# Side-chain changes in an antibody Fv directed at a Bacillota YkuS family protein

A helical histidine marks the site on this target, a YkuS family protein from a Bacillota bacterium, with a leucine beside it and nonpolar strand residues nearby. The binder is an antibody Fv with heavy (HC) and light (LC) chains, each numbered sequentially rather than by an antibody scheme. All structures and binding outcomes are computed predictions, not assay measurements.

Target sequence: MHQAKVAVDENLTPVRSLLEQVGYQVVPISELHSADCVVVTGGADNVMGMQTTHTKATIIATPGMTAEEVVALVEDRLR

Starting Fv: VH: QVQLQESGPGLVEPSGTLSLTCAVSGGSISNTELWTWVRQTPGTGLEWIGEIFSRSYRNYNPSLKSRVTISVDKSKNQFSLKLSSVIAADTAAYYCARFDFDIWALAYWGQGTLVTVSS VL: DIQMTQSPSSLSASVGDRVSITCRASQNIDDDLNWYQQKPGKAPKLLINAASTLQSGVPSRVSGSGSGTDFTLTISSLQSEDFATYYCQQTLTPPLTFGQGTKVEIK

The predicted pose of the binder on its target:
Amino acid sequence: MHQAKVAVDENLTPVRSLLEQVGYQVVPISELHSADCVVVTGGADNVMGMQTTHTKATIIATPGMTAEEVVALVEDRLR
Amino acid sequence: QVQLQESGPGLVEPSGTLSLTCAVSGGSISNTELWTWVRQTPGTGLEWIGEIFSRSYRNYNPSLKSRVTISVDKSKNQFSLKLSSVIAADTAAYYCARFDFDIWALAYWGQGTLVTVSS
Amino acid sequence: DIQMTQSPSSLSASVGDRVSITCRASQNIDDDLNWYQQKPGKAPKLLINAASTLQSGVPSRVSGSGSGTDFTLTISSLQSEDFATYYCQQTLTPPLTFGQGTKVEIK
């Protein structure tokens, strides 16, 4: 059974909980190199939703987003 | 354009602490890249020391893990390396670098600084 | 740890030669393999990411191929500026290990 792996910043507890609830494998940020998607807290000067040229990981930065908005982006990126 | 520059003492006594700082210019230290230290010797070649990402993530080479600390000072736009209990084998050129998520590679490197552990 | 073994450790070549450098991973790393060039006294310079994606400003005579465990860097017609040491690096699993390097020297 393959399950998409999402590495999530430790301080994003609501996001981690919701991702698990909808069926993703949530892993600590220490596994970011092998994750399918990485979710982090973004700063004011970070690029939001930056598309990677690397085929295995997508960065989602979360400043001002609800957990539901973040999960929707993860679902969109991982379809 | 982002530039990285290492600084710190070039000579460290055995059993002391190697301490280096990487100044970042032309951009800000952000939590969407991995801020990285690498070292190089003729005997060991290039060796990844570790990386720092966000406030909670630090990942170190297991061979050095007990002696290494990497930290960020966002107010100074700098990140740093401390390597404790140094020995002669820690003599190397030390590089700071930025691992860019968009290409999954060490895209930017400092010029490197030689640190010698006197024996 | 994933070991990266480059072959050869060094080679001598003339301008215009085609050279190939291989890099073997001790386990599958998909396409998470980068190539760097380093000249004496300088930091490594990224040439190729994701096994085959050429970085901006890198001449088209440089190419990368492979996936899984076996990777090749090829310079199709060696130029004087290509005499350097080349390193591969895997980026799938920390520690992010490098190959031991391949020195390309003037014959």

Initially, that histidine, target His33, hydrogen-bonds to HC Glu51 and the backbone of LC Thr91. Each candidate is compared with the parent sequence, the best design up to that point.

## HC Ile103Val

Predicted binding is improved by HC Ile103Val, which is carried forward. This CDR-H3 residue grazes target Thr53 as isoleucine, and Thr52 as well as valine. HC Phe101 shifts from target Ile59 to Thr58, and HC Thr32 gains Val40, so the smaller side chain may help by letting the loops settle differently.

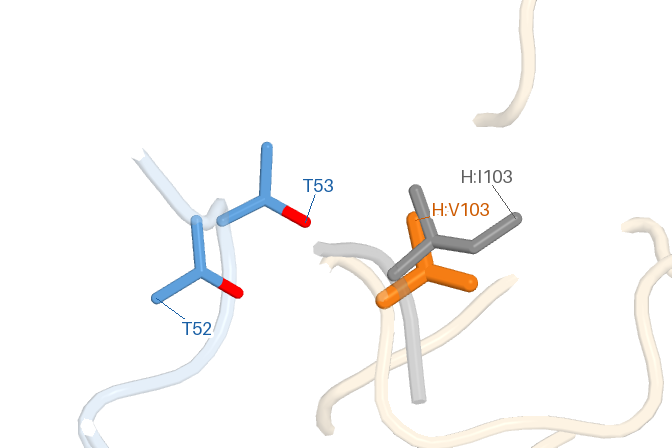
HC Ile103Val near target Thr52 and Thr53, with the old side chain gray, the new one orange and target residues blue. Only one of the repeated predictions is pictured each time, with dashes for its possible hydrogen bonds; the text follows the consensus of the predictions, so the two can differ.

## HC Ser56Ile

The HC Ser56Ile candidate ranks lower and is dropped. In CDR-H2, serine brushes target Glu10, whereas isoleucine brushes Asp9. These faint contacts explain little, though an acidic edge plausibly suits a small hydroxyl better than a branched hydrocarbon.

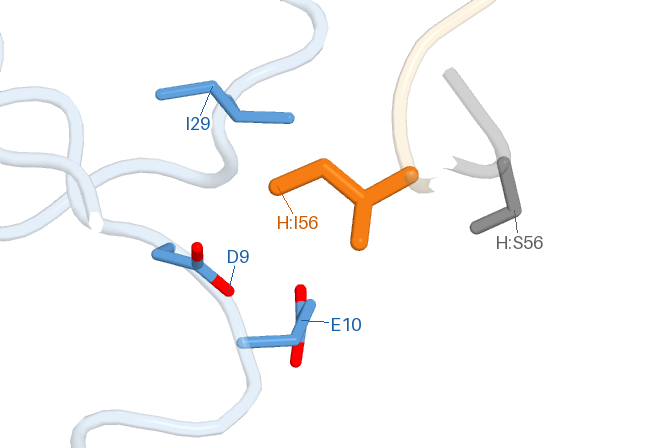
HC Ser56Ile with target Asp9, Glu10 and Ile29.

## HC Phe99Leu + LC Thr93Ser

Computed binding goes up with HC Phe99Leu + LC Thr93Ser, and both changes enter the parent sequence. The CDR-H3 phenylalanine rests against target His33, which leucine scarcely reaches. Neither residue at LC 93, in CDR-L3, makes a lasting contact. The contacts do not explain the gain, and neither change can be credited alone.

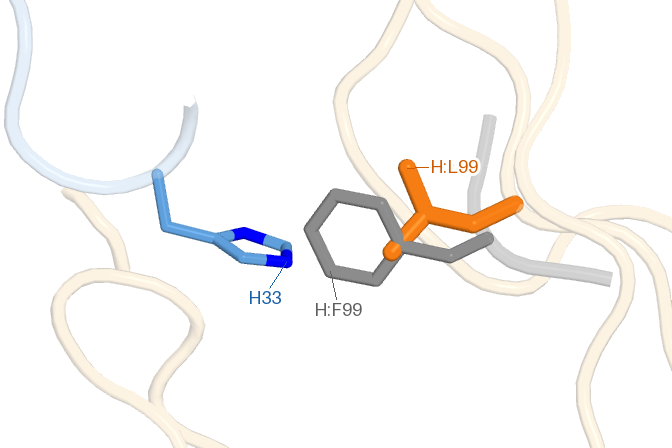
HC Phe99Leu beside target His33.

## HC Thr32Ile + HC Phe53Leu + LC Ile29Val

HC Thr32Ile + HC Phe53Leu + LC Ile29Val outperforms the parent sequence in silico and replaces it. In CDR-H1, threonine contacts target Ile60, while isoleucine spans Val40, Asn46 and Ile60. HC Leu53 in CDR-H2 keeps Val40 but gives up Ile29, and LC 29 stays off the interface. The HC Ser30 backbone gains a hydrogen bond to target Asn46, as HC Ser56 loses one to Glu10. Fuller coverage of the nonpolar strands may help, but no change is isolated.

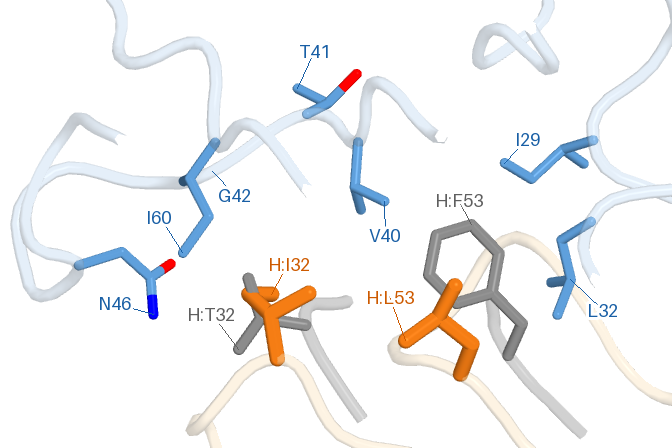
HC Thr32Ile and Phe53Leu among target Ile29, Leu32, Val40, Asn46 and Ile60.

## HC Glu51Asp

With HC Glu51Asp, predicted binding is greatly reduced. The CDR-H2 glutamate lies against target His33 and hydrogen-bonds to it, whereas the candidate yields no reliable complex. Aspartate keeps the charge but is one methylene shorter, suggesting that reach matters. Glutamate stays.

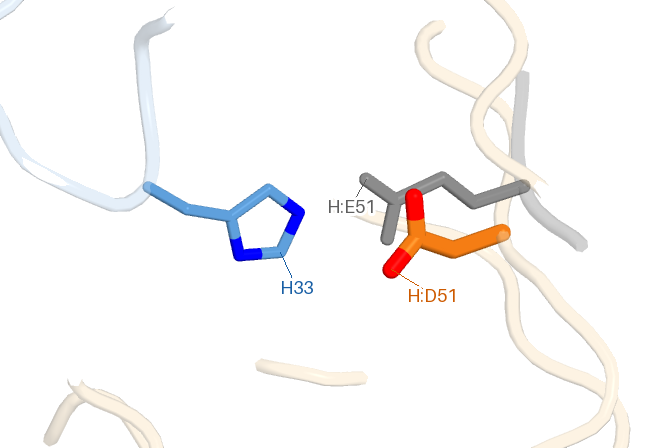
HC Glu51Asp at target His33.

## HC Glu33Thr + HC Glu51Asn + LC Leu96Asn

HC Glu33Thr + HC Glu51Asn + LC Leu96Asn ranks far lower, cannot be placed with confidence and is discarded. HC Glu33 in CDR-H1 has no stable contact to lose, but HC Glu51 and LC Leu96 in CDR-L3 both meet target His33. Disturbing the histidine's surroundings is a likely cause, though the changes cannot be separated.

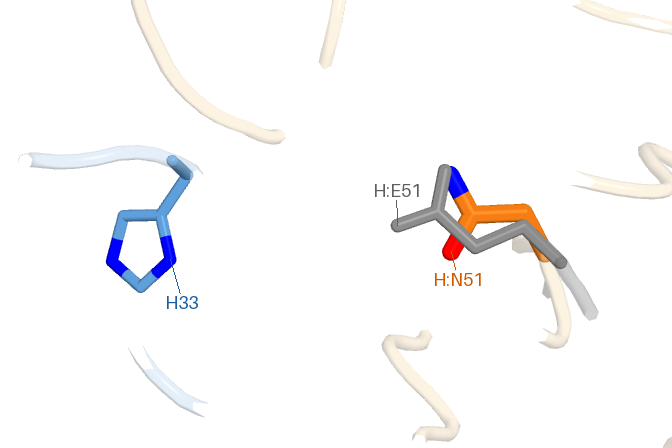
HC Glu51Asn at target His33.

## HC Phe101Tyr

Computed binding falls sharply with HC Phe101Tyr, so phenylalanine remains. Both CDR-H3 rings sit against target Thr58, but HC Asp102 loses its backbone hydrogen bonds to Thr53, and HC Trp104 leaves Val38. The added hydroxyl may fit poorly in a snug, partly nonpolar space.

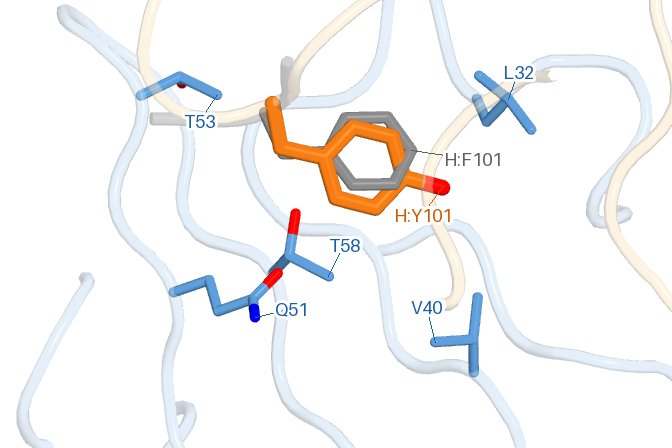
HC Phe101Tyr with target Leu32, Val40, Gln51, Thr53 and Thr58.

## HC Leu53Val

The HC Leu53Val candidate is predicted to bind more weakly and is set aside. Leucine presses on target Val40, while valine only skims it, and the bonds from HC Asp102 to Thr53 disappear. Valine is probably too short to cover this hydrophobic surface.

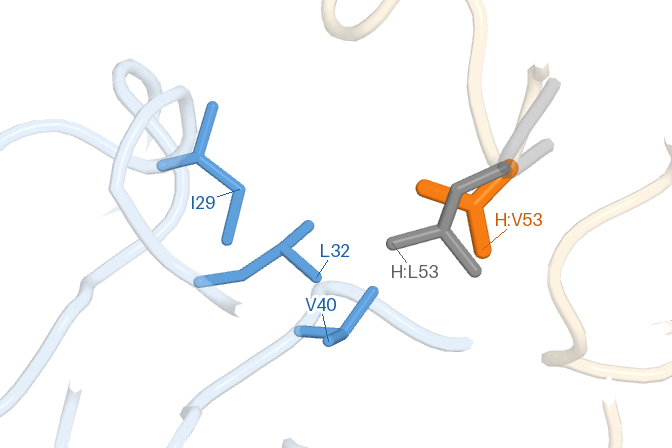
HC Leu53Val facing target Ile29, Leu32 and Val40.

## LC Asp32Gln

LC Asp32Gln leaves predicted binding essentially unchanged and is not adopted. The CDR-L1 aspartate forms a salt bridge with target Lys56; glutamine instead lies along Lys56 and hydrogen-bonds to the His33 backbone. HC Trp104 gains a bond to His33, which may also compensate. The Asp102–Thr53 and Trp104–Val38 contacts between HC and target lapse here too, so their loss alone need not be costly.

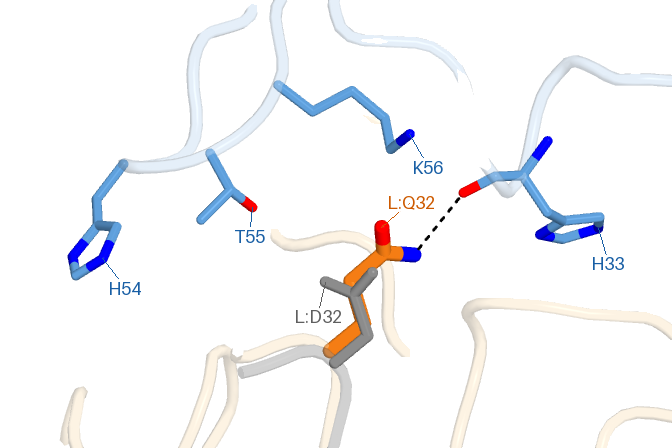
LC Asp32Gln near target His33, His54, Thr55 and Lys56.

## HC Ile32Leu + LC Asp32Arg + LC Pro94Leu

HC Ile32Leu + LC Asp32Arg + LC Pro94Leu underperforms badly in silico and is dropped. HC Leu32 keeps target Val40 and Asn46 but misses Ile60. LC Arg32 trades the salt bridge for a bond to the His33 backbone, bringing positive charge near Lys56. LC 94 in CDR-L3 still contacts His33, while HC Trp104 loses Val38 and His54. Poorer packing and charge repulsion may both contribute.

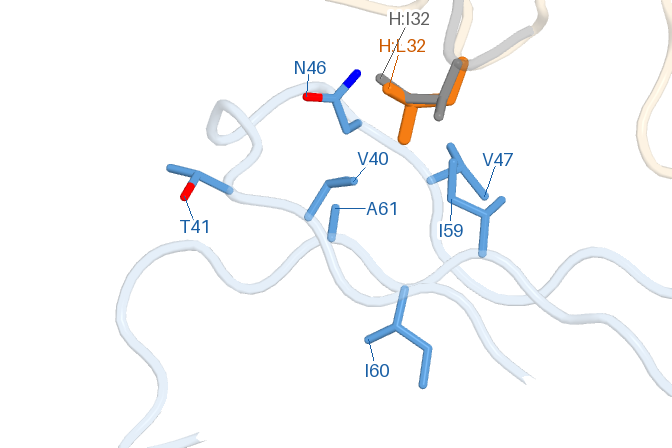
HC Ile32Leu with target Val40, Thr41, Asn46 and Ile60.

## HC Leu34Arg

Predicted binding is much reduced by HC Leu34Arg, which is not kept. The CDR-H1 leucine makes a hydrophobic contact with target Leu32, and with arginine no dependable complex emerges. Burying a long, charged side chain there is presumably costly.

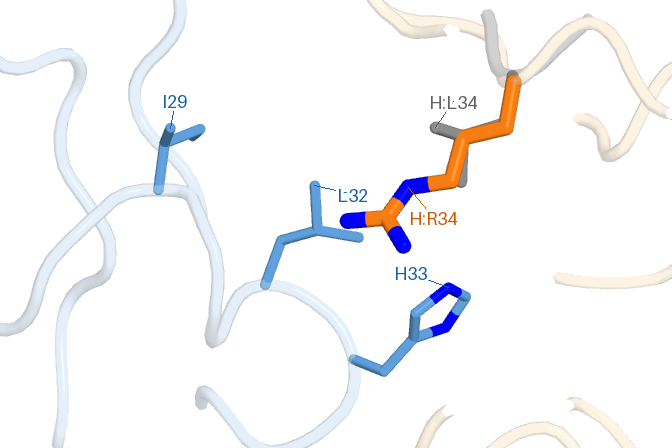
HC Leu34Arg laid onto the parent sequence's pose, near target Ile29, Leu32 and His33.

## HC Ser30Lys

The HC Ser30Lys candidate ranks about level with the parent sequence, which stands. Both residues hydrogen-bond to target Asn46 through the CDR-H1 backbone, which probably explains why the side chain matters little.

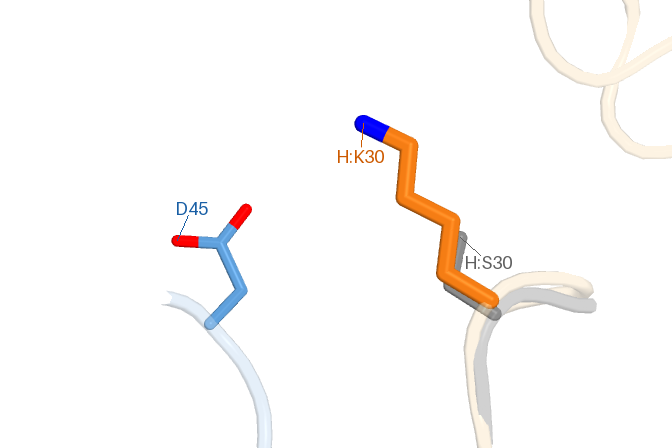
HC Ser30Lys near target Asp45.

## HC Tyr57Lys

HC Tyr57Lys is predicted to bind far more weakly, and tyrosine is retained. The CDR-H2 ring covers target Ile29, Ser30 and Leu32. Lysine keeps only Ile29 and adds a salt bridge to Glu10, while HC Leu53 shifts from Val40 to Ile29. An ion pair apparently cannot replace the broad aromatic contact.

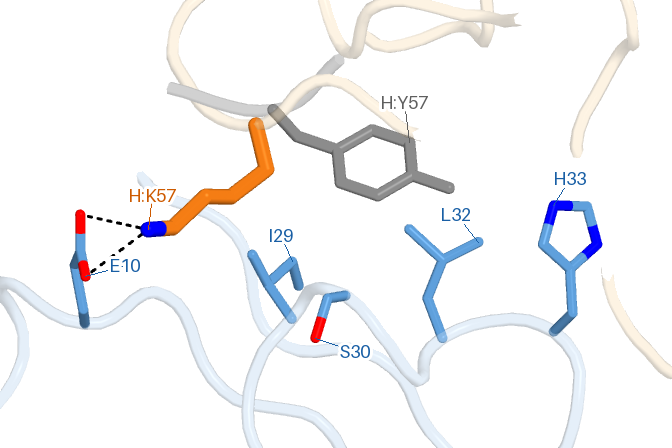
HC Tyr57Lys with target Glu10, Ile29, Ser30 and Leu32.

## LC Ser93Arg + LC Pro94Asn + LC Leu96Ile

Computed binding goes down with LC Ser93Arg + LC Pro94Asn + LC Leu96Ile, and none is kept. In CDR-L3, Arg93 touches the target only lightly, like serine, and Ile96 preserves the contact with target His33. Asn94 merely grazes Ser30 and His33, where proline fits closely. Looser packing may outweigh a new backbone bond between LC Leu92 and target Ser34, though no single change can be blamed.

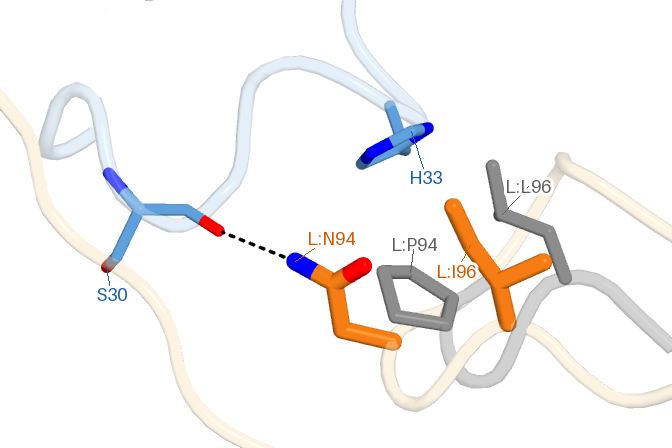
LC Pro94Asn and Leu96Ile near target Ser30 and His33.

## LC Leu92Tyr

LC Leu92Tyr ranks lower, so leucine stays. The CDR-L3 leucine rests on target Ser34, whereas tyrosine makes only glancing contact with His33 and Ser34. LC Asp32 also loses its salt bridge to target Lys56, suggesting that the larger ring unsettles its neighbors.

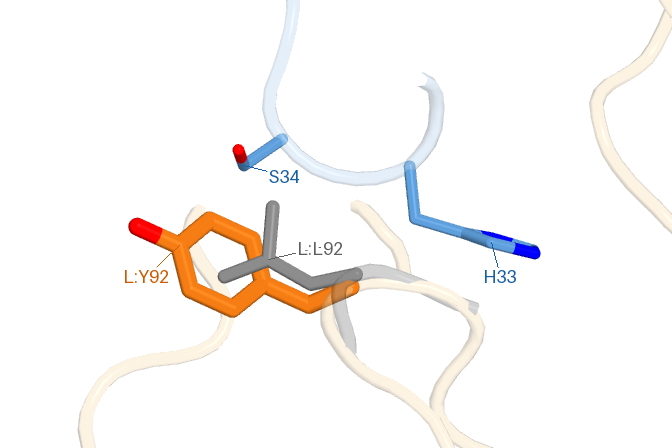
LC Leu92Tyr beside target His33 and Ser34.

## LC Asp32Val

Predicted binding drops steeply with LC Asp32Val, which is discarded. Valine gives up the salt bridge to target Lys56 and just brushes Thr55, while HC Leu53 loses Val40. Since glutamine is tolerated, the problem seems to be the lack of any polar substitute for the bridge.

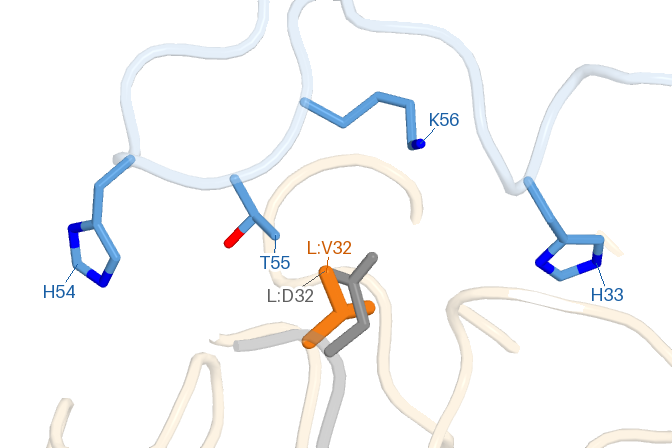
LC Asp32Val near target His33, His54, Thr55 and Lys56.

## HC Leu53Phe + HC Ser56Ala + LC Thr91Ala

HC Leu53Phe + HC Ser56Ala + LC Thr91Ala strongly underperforms in silico and goes no further. HC Phe53 regains target Ile29 alongside Val40, but HC Ala56 lacks the hydroxyl that bonds to Asp9 in the parent sequence. LC Ala91 in CDR-L3 keeps its backbone bond to His33 and adds one to Lys56, while HC Ser30 loses Asn46. These mixed shifts single out no cause.

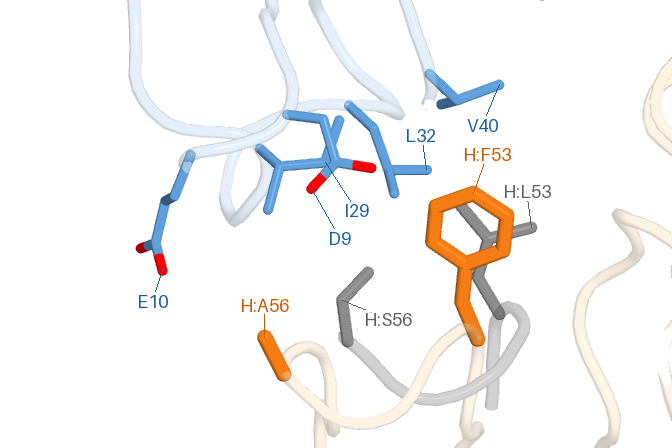
HC Leu53Phe and Ser56Ala with target Asp9, Glu10, Ile29 and Val40.

## HC Leu34Arg + HC Leu53Ala

HC Leu34Arg + HC Leu53Ala ranks far lower, gives no trustworthy placement and is dropped. The replaced leucines contact target Leu32 and Val40, respectively. The arginine has a similar effect alone, so the alanine's share is unknown.

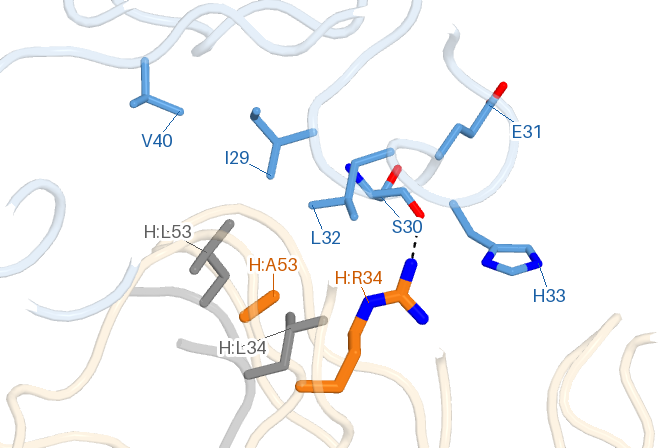
HC Leu34Arg and Leu53Ala near target Ile29, Leu32, His33 and Val40.

## The final design and what the target favors

The best design carries HC Thr32Ile + Phe53Leu + Phe99Leu + Ile103Val and LC Ile29Val + Thr93Ser. It ranks far above the starting Fv, and its interface is predicted with moderate confidence.

Final Fv: VH: QVQLQESGPGLVEPSGTLSLTCAVSGGSISNIELWTWVRQTPGTGLEWIGEILSRSYRNYNPSLKSRVTISVDKSKNQFSLKLSSVIAADTAAYYCARLDFDVWALAYWGQGTLVTVSS VL: DIQMTQSPSSLSASVGDRVSITCRASQNVDDDLNWYQQKPGKAPKLLINAASTLQSGVPSRVSGSGSGTDFTLTISSLQSEDFATYYCQQTLSPPLTFGQGTKVEIK

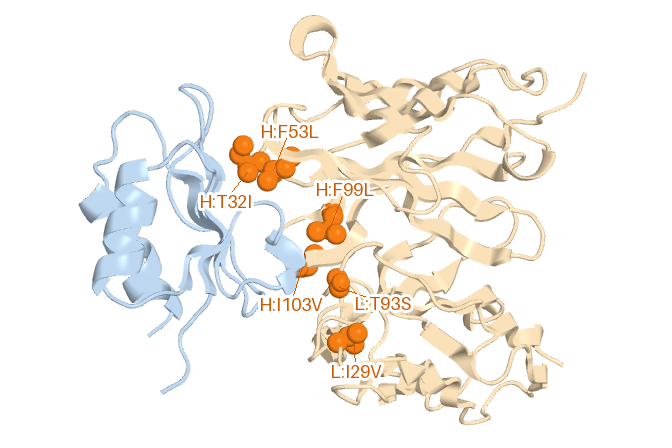
The final complex, with the target pale blue, the binder pale orange and side chains that differ from the start as orange spheres.

The predictions favor enclosing target His33 with a full-length glutamate at HC 51 and nonpolar neighbors: LC Pro94, LC Leu96 and HC Trp104, the last never varied. Target Ile29, Leu32, Val40, Thr58 and Ile60 appear to want well-fitted hydrophobic or aromatic cover, supplied by HC Ile32, Leu34, Leu53, Tyr57 and Phe101. At the edges, the predictions favor serine at HC 56 near target Asp9, leucine at LC 92 against Ser34, and aspartate or glutamine at LC 32 facing Lys56, while HC 30 accepts serine or lysine. They argue against shortening HC 51 or 53, placing positive charge at HC 34 or 57, adding a hydroxyl at HC 101, and using bulky or nonpolar replacements such as LC Tyr92, LC Val32 and HC Ile56 at the rim.